Editing a minibinder against a DUF86 domain-containing protein

The target is a DUF86 domain-containing protein from Methylocystaceae.

Target sequence: MRRKTPLAPVGHMLESAVLALSYVEGMSKDDFVADRRTRQAVVMNLLIIGEMAGRLARDHNEFCAKYPDAPWLKMTSMRNRIAHGYFELDLDIVWDTVNYSLPELIAFLEPIHKELLRQDSRC

Starting binder sequence: MSEEELKLKEAIEGEIDRVEIVLDYLKNFIKQLKYYVKEYKMKVKQAKKEGASEELIKKYERMHKMVKKDLPEDKELYKAFMEKRNILMILLNQ

This is the structural model for those sequences.
Amino acid sequence: MRRKTPLAPVGHMLESAVLALSYVEGMSKDDFVADRRTRQAVVMNLLIIGEMAGRLARDHNEFCAKYPDAPWLKMTSMRNRIAHGYFELDLDIVWDTVNYSLPELIAFLEPIHKELLRQDSRC
Amino acid sequence: MSEEELKLKEAIEGEIDRVEIVLDYLKNFIKQLKYYVKEYKMKVKQAKKEGASEELIKKYERMHKMVKKDLPEDKELYKAFMEKRNILMILLNQ
């Protein structure tokens, strides 16, 4: 039976955001569009981020309510757009999400994740 | 079960969870790619049969070539993630 704290999904979101950002480091948008393997790796991490955000909203609503400025719905919505299929994958949205949304998400989640780790280790 | 064993099990379960998210995505992509390989093969044949312009035939041929190339790449990724899931399931049940 899985324990229900926000620590794991927050940690997974943070890890995936850092990975996705690292994969596009030094790339132009044209480089990204041409590199299918990098695109797939990025998309996989965005799907994980969106799924974890959705789980936080469902399973840890009170936690999400503490952080109303966090982009929980934005990340869930992005995941839904990505999951539609091969020709529906909007690479412009994926690129913009990685370069403009993920740095904000990381900056927001890092202090929250550190606090959750501190709370877990005290117990 | 010790605290350490419980933390290890939870970590493995979390990794399986993330792998399954990726597998669901790839499964949908592969299903669509299989459809499009057949679809564009037929579009090429029909366009040639109807005497369509050379530009339209070449467009369909490029689309067919693209999806035909992408399909085995995504199948290989799916296989790799399935292998990772199987290993993690073995570790979980030890």

All structures and effects on binding described here were predicted by a model, and none was measured in the laboratory.

The first mutant changed the binder's Glu15 to Arg and Asp24 to Asn, two positions on its first helix with no steady hold on the target. It scored level with the parent sequence, meaning the best design so far, and was set aside. Neither new side chain made a lasting contact, which probably explains the tie. The binder's Tyr25 lost a hydrogen bond to the target's Gln40 at no apparent cost.

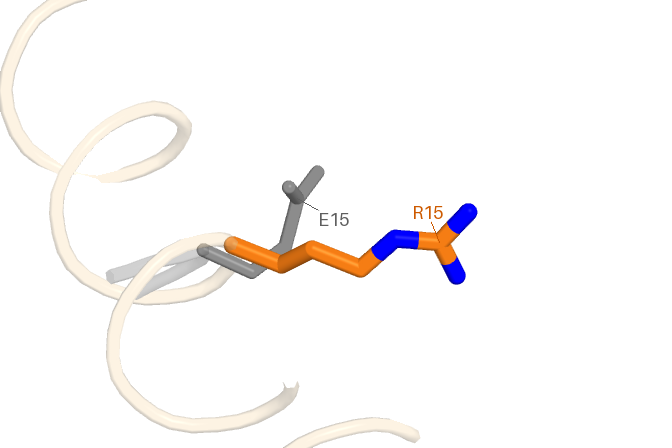
Glu15 to Arg, with no target residue near enough to draw; close-ups show old side chains in gray, new ones in orange and target residues in blue. Dashes in these pictures mark polar contacts in a single prediction; some don't hold up in repeat predictions, and the text doesn't count them.

Farther along that helix, the binder's Tyr36, which rested against the target's Phe87, was changed to Ile. The mutant was inferior by the score and was dropped. Ile36 touched both Tyr86 and Phe87 of the target, but the binder's Ile21 lost contact with target Leu47, and the Tyr25 hydrogen bond disappeared again. A short, branched side chain may fit this aromatic patch less well than a flat ring, even while touching more of its residues.

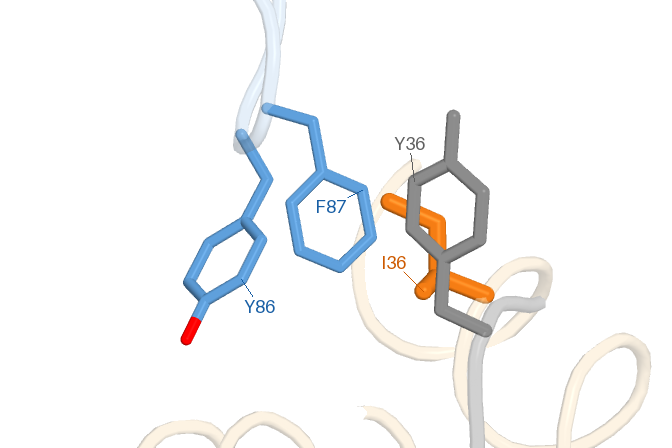
Tyr36 to Ile, with the target's Tyr86 and Phe87.

The binder's Tyr40 also leaned on target Phe87, and the next edit made it Phe. The model saw no real difference, so Tyr stayed. Phe40 kept the same contact, suggesting that the hydroxyl group added little.

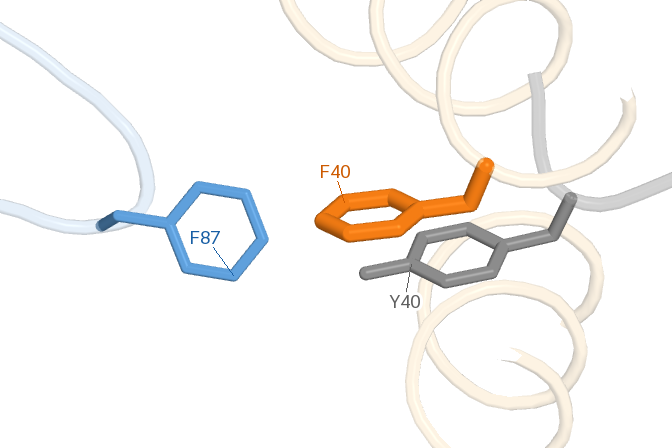
Tyr40 to Phe, beside the target's Phe87.

One mutant combined Ile21 to Tyr with Tyr25 to Asn, a helical turn apart on the binder. Ile21 had lain against the target's Leu47, Ile48 and Glu51, while Tyr25 had covered Val43 and Leu47 and hydrogen bonded to Gln40. The pair brought a large predicted loss and was discarded. Tyr21 kept the old contacts and added a hydrogen bond to target Arg79, but Asn25 reached only Leu47. Elsewhere, binder Val22 met target Ile48, while binder Glu73 and Phe81 lost their respective partners, Arg36 and Met44. Poorer coverage of a hydrophobic surface is a plausible cause, though either edit could have been responsible.

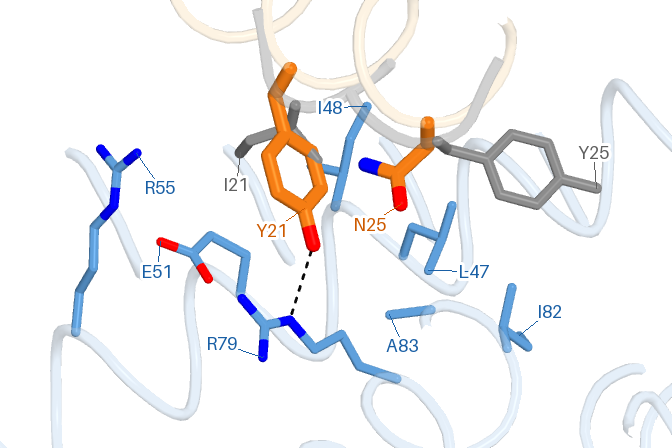
Ile21 to Tyr and Tyr25 to Asn, with target residues including Leu47, Ile48, Glu51 and Arg79.

The same binder positions, both in contact with target Leu47, were then changed another way: Ile21 to Thr and Tyr25 to Leu. By the model, this mutant was far less likely to bind, and it was not kept. It could not be placed on the target with confidence, so its contacts are unknown. Both replacements were smaller and Thr was more polar, so together they may have left the hydrophobic surface underfilled.

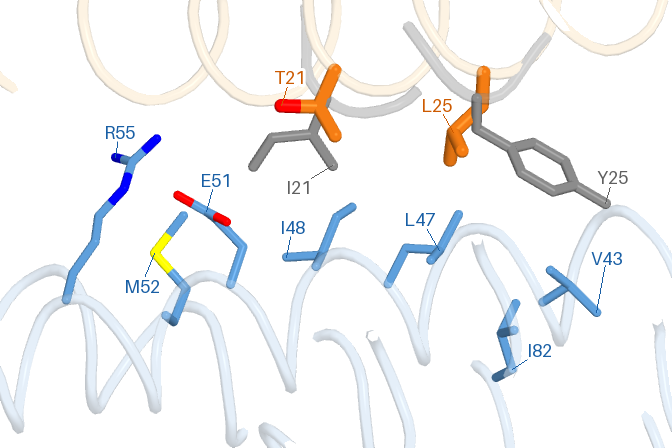
Ile21 to Thr and Tyr25 to Leu, laid onto the earlier design's pose near target residues including Val43, Leu47 and Ile48.

On the binder's second helix, Glu83, which had no steady partner on the target, became Lys. The score was essentially unchanged, and the parent sequence stood. Lys83 found no partner either, although the distant binder Leu6 picked up a contact with target Arg2. Reversing a charge away from the interface seemed to matter little.

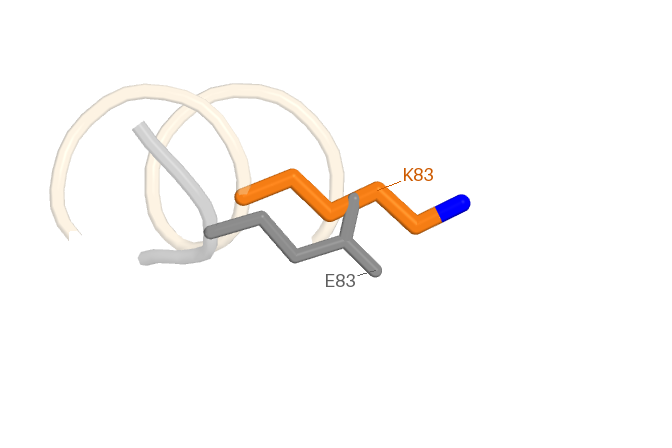
Glu83 to Lys, with no target residue close enough to be drawn.

Next came Tyr25 to Glu alone, replacing the binder ring that lay over the target's Val43 and Leu47 and bonded to Gln40. The predicted loss was large, and the edit was rejected. The model found no reliable arrangement for the complex. Burying a carboxylate against hydrophobic side chains is costly, and with the Asn and Leu mutants in mind, the simplest inference is that this position favored a large aromatic ring.

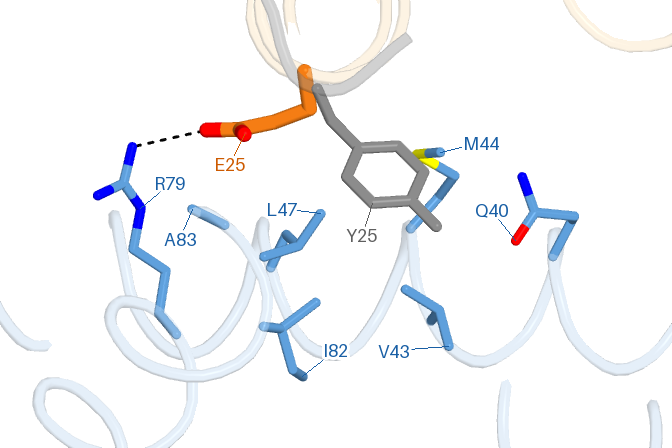
Tyr25 to Glu, with target residues including Gln40, Val43, Met44 and Leu47.

Met66, on the binder's second helix, nestled against the target's Tyr86 and Phe87 and was changed to Tyr. This proved inferior by the score, and Met was retained. Tyr66 only grazed Tyr86 and no longer met Phe87. A flexible methionine can probably mold itself around the two rings in a way that a rigid tyrosine cannot.

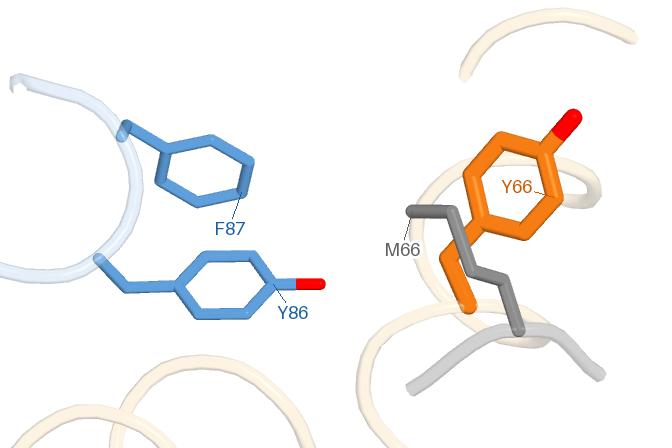
Met66 to Tyr, with the target's Tyr86 and Phe87.

The binder's Gly14, which just brushed target His12, was changed to Asp. The model rated the mutant about as likely to bind as the parent sequence, which remained in place. Asp14 settled against His12 and formed a salt bridge with target Arg3, as did the binder's Glu13, while binder Tyr25 reached target Ile82. Salt bridges at an exposed edge compete with water, which may be why the additions did not register.

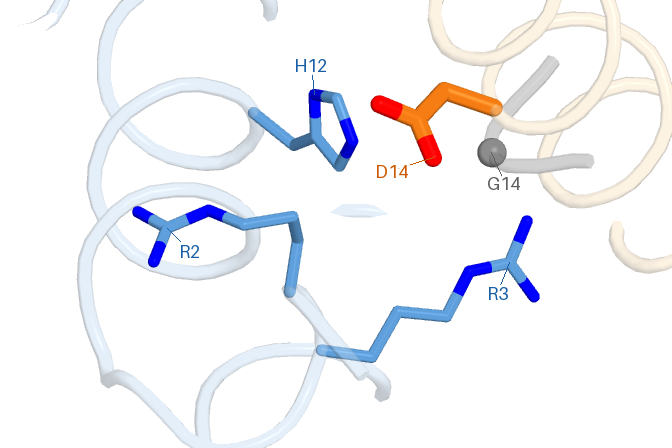
Gly14 to Asp, with the target's Arg2, Arg3 and His12.

Another mutant paired the binder edits Glu15 to Arg and Phe29 to Glu. Glu15 had no steady contact, whereas Phe29, in the middle of the first helix, sat against the target's Gly85, Tyr86 and Leu89. The result was a large predicted gain, and this mutant became the parent sequence with both edits. Glu29 gave up Gly85 and Leu89 but stayed against Tyr86, formed a salt bridge with target Arg36 and hydrogen bonded to target Gln40. Arg15 showed no steady contact in this structure. An acid plausibly suited the charged and polar groups within reach of position 29, which a phenyl ring could not pair with in the same way. The gain still belongs to the two edits together, since neither was tried alone.

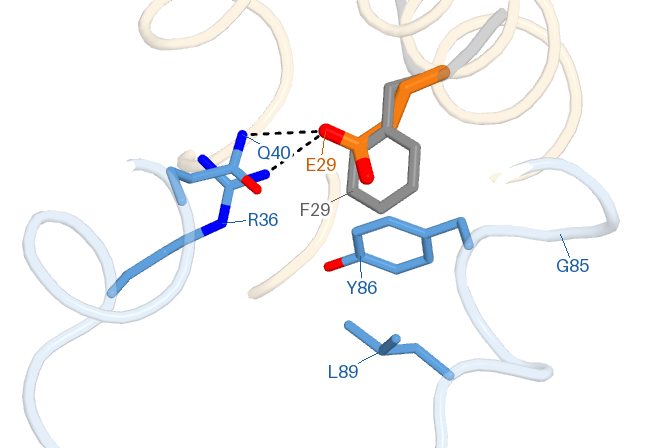
Phe29 to Glu, with the target's Arg36, Gln40, Gly85, Tyr86 and Leu89.

In this parent sequence, Ile21 to Tyr was combined with Val67 to Asn. The binder's Ile21 still touched target Leu47, Ile48 and Glu51, and Val67, on the second helix, touched target Tyr86. The mutant was far inferior by the score and went no further. No trustworthy pose emerged. Tyr21 may have been too bulky, or the polar Asn67 may have weakened hydrophobic packing and its own helix; the two effects cannot be separated.

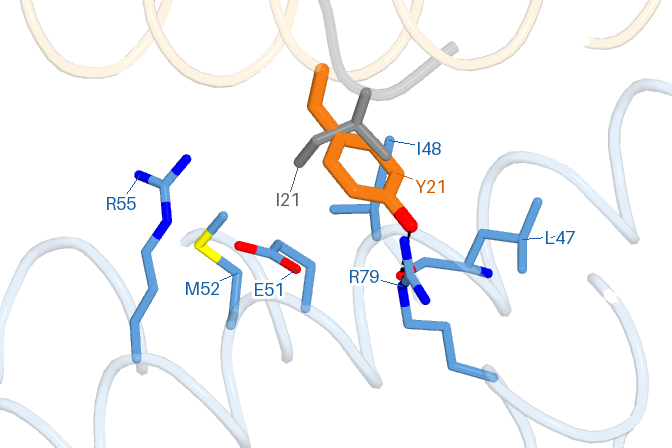
Ile21 to Tyr, with target residues including Leu47, Ile48 and Glu51.

Tyr40 to Phe was tried again in the updated binder, where Tyr40 still met target Phe87. There was neither a predicted gain nor a loss, and the edit was left out. Phe40 preserved the contact, so in both backgrounds either ring appeared to serve.

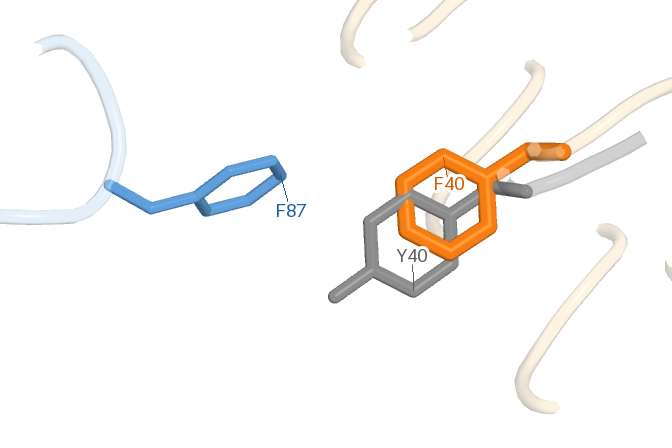
Tyr40 to Phe in the updated parent sequence, beside the target's Phe87.

The binder's Gly14, still only skimming target His12, was then changed to Leu. The score hardly moved, and Gly was kept. Leu14 lay against the target's Ala8 and His12, while binder Tyr25 traded its hydrogen bond to Gln40 for contact with Met44. With Gly, Asp and Leu faring alike, this position looked tolerant and peripheral.

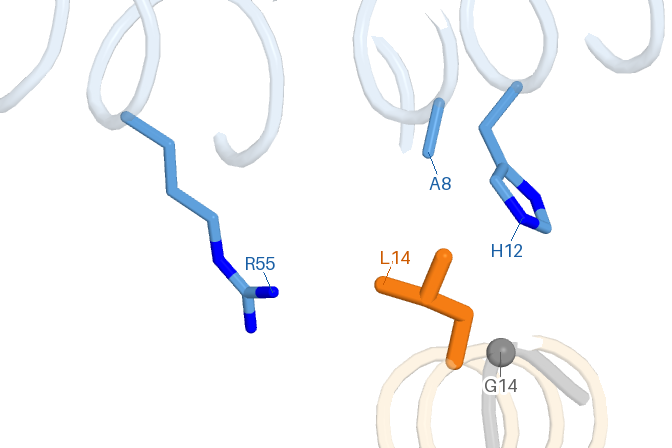
Gly14 to Leu, with the target's Ala8, His12 and Arg55.

Leu26, on the binder's first helix, pressed against target Met44 and was replaced with Asn. The model judged this mutant less likely to bind, so it was dropped. Asn26 scarcely reached Met44, although binder Leu77 now touched that residue, and Tyr25 lost its bond to Gln40. A small polar amide was probably a poor cover for the hydrophobic methionine.

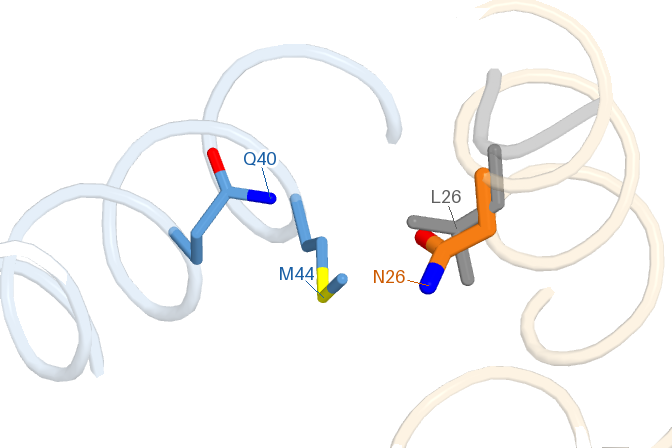
Leu26 to Asn, with the target's Gln40 and Met44.

The binder's Gln32 lay along a target loop at Gly85 and Tyr86, hydrogen bonding to the Tyr86 backbone, and was changed to Glu. This mutant was superior by the score and became the parent sequence. Glu32 made the same contacts, so they do not explain the gain, though a carboxylate may accept a backbone hydrogen bond more strongly than an amide. Elsewhere, binder Lys7 formed a salt bridge with target Asp120. Binder Tyr25 and Leu77 gained contact with target Met44 as Phe81 lost it, and Tyr25 let go of Gln40.

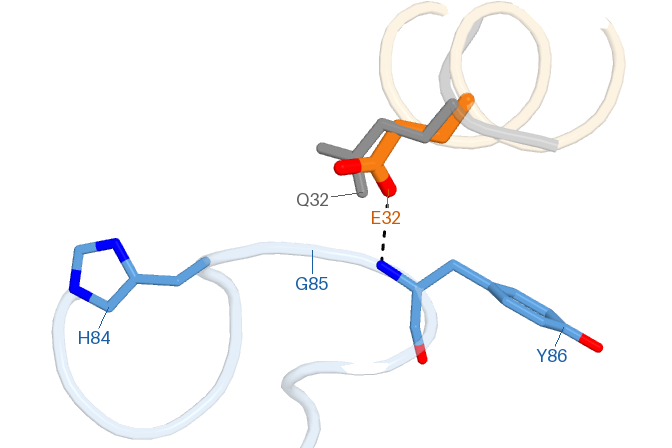
Gln32 to Glu, with the target's His84, Gly85 and Tyr86.

Asp74, on the binder's second helix, held a salt bridge with target Arg36 and a hydrogen bond with target Gln40, and it was changed to Arg. A large predicted loss followed, and Asp stayed. The model could no longer dock the binder confidently. The edit probably replaced attraction to Arg36 with repulsion, while crowding a long side chain into the space of a short one.

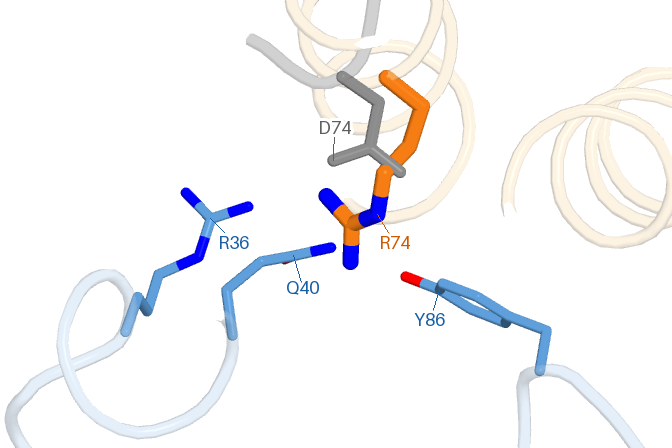
Asp74 to Arg, with the target's Arg36, Gln40 and Tyr86.

The best design overall carried Glu15 to Arg, Phe29 to Glu and Gln32 to Glu. It was far superior to the starting binder by the score, and its interface was predicted with confidence.

Final binder sequence: MSEEELKLKEAIEGRIDRVEIVLDYLKNEIKELKYYVKEYKMKVKQAKKEGASEELIKKYERMHKMVKKDLPEDKELYKAFMEKRNILMILLNQ

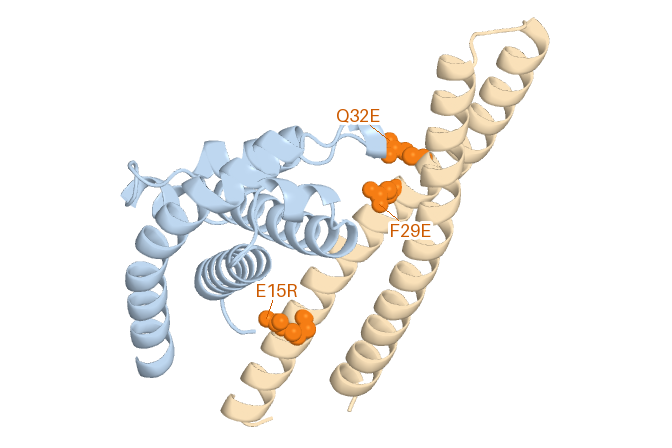
The final complex, with the target in pale blue, the binder in pale orange and the side chains that differ from the start as orange spheres.

For this target, the predictions favor acidic side chains around its Arg36, supplied by binder Glu29, Asp70, Glu73 and Asp74, with Glu29 and Asp74 also bonding to Gln40. They prefer Glu to Gln at binder position 32, against the target's loop. Beside these acids they favor hydrophobic cover for the target's Val43, Met44, Leu47 and Ile48, particularly an aromatic ring at binder position 25 and Leu at 26. Ile21 is the safer choice too, although it was never edited alone. Around the target's Tyr86 and Phe87, they favor Tyr at binder position 36 and a flexible Met at 66, and accept Tyr or Phe at 40.

In the final model, binder Asp17 also paired with target Arg55, and binder Arg15 and Arg18 with target Glu15, but the value of those pairs was not tested separately. Binder positions 14, 24 and 83 appeared tolerant, and added contacts at position 14 earned nothing. The predictions argue against a positive charge facing the target's Arg36, small or polar side chains over its hydrophobic patch, and reshaping binder positions 36 and 66 against its aromatic pair.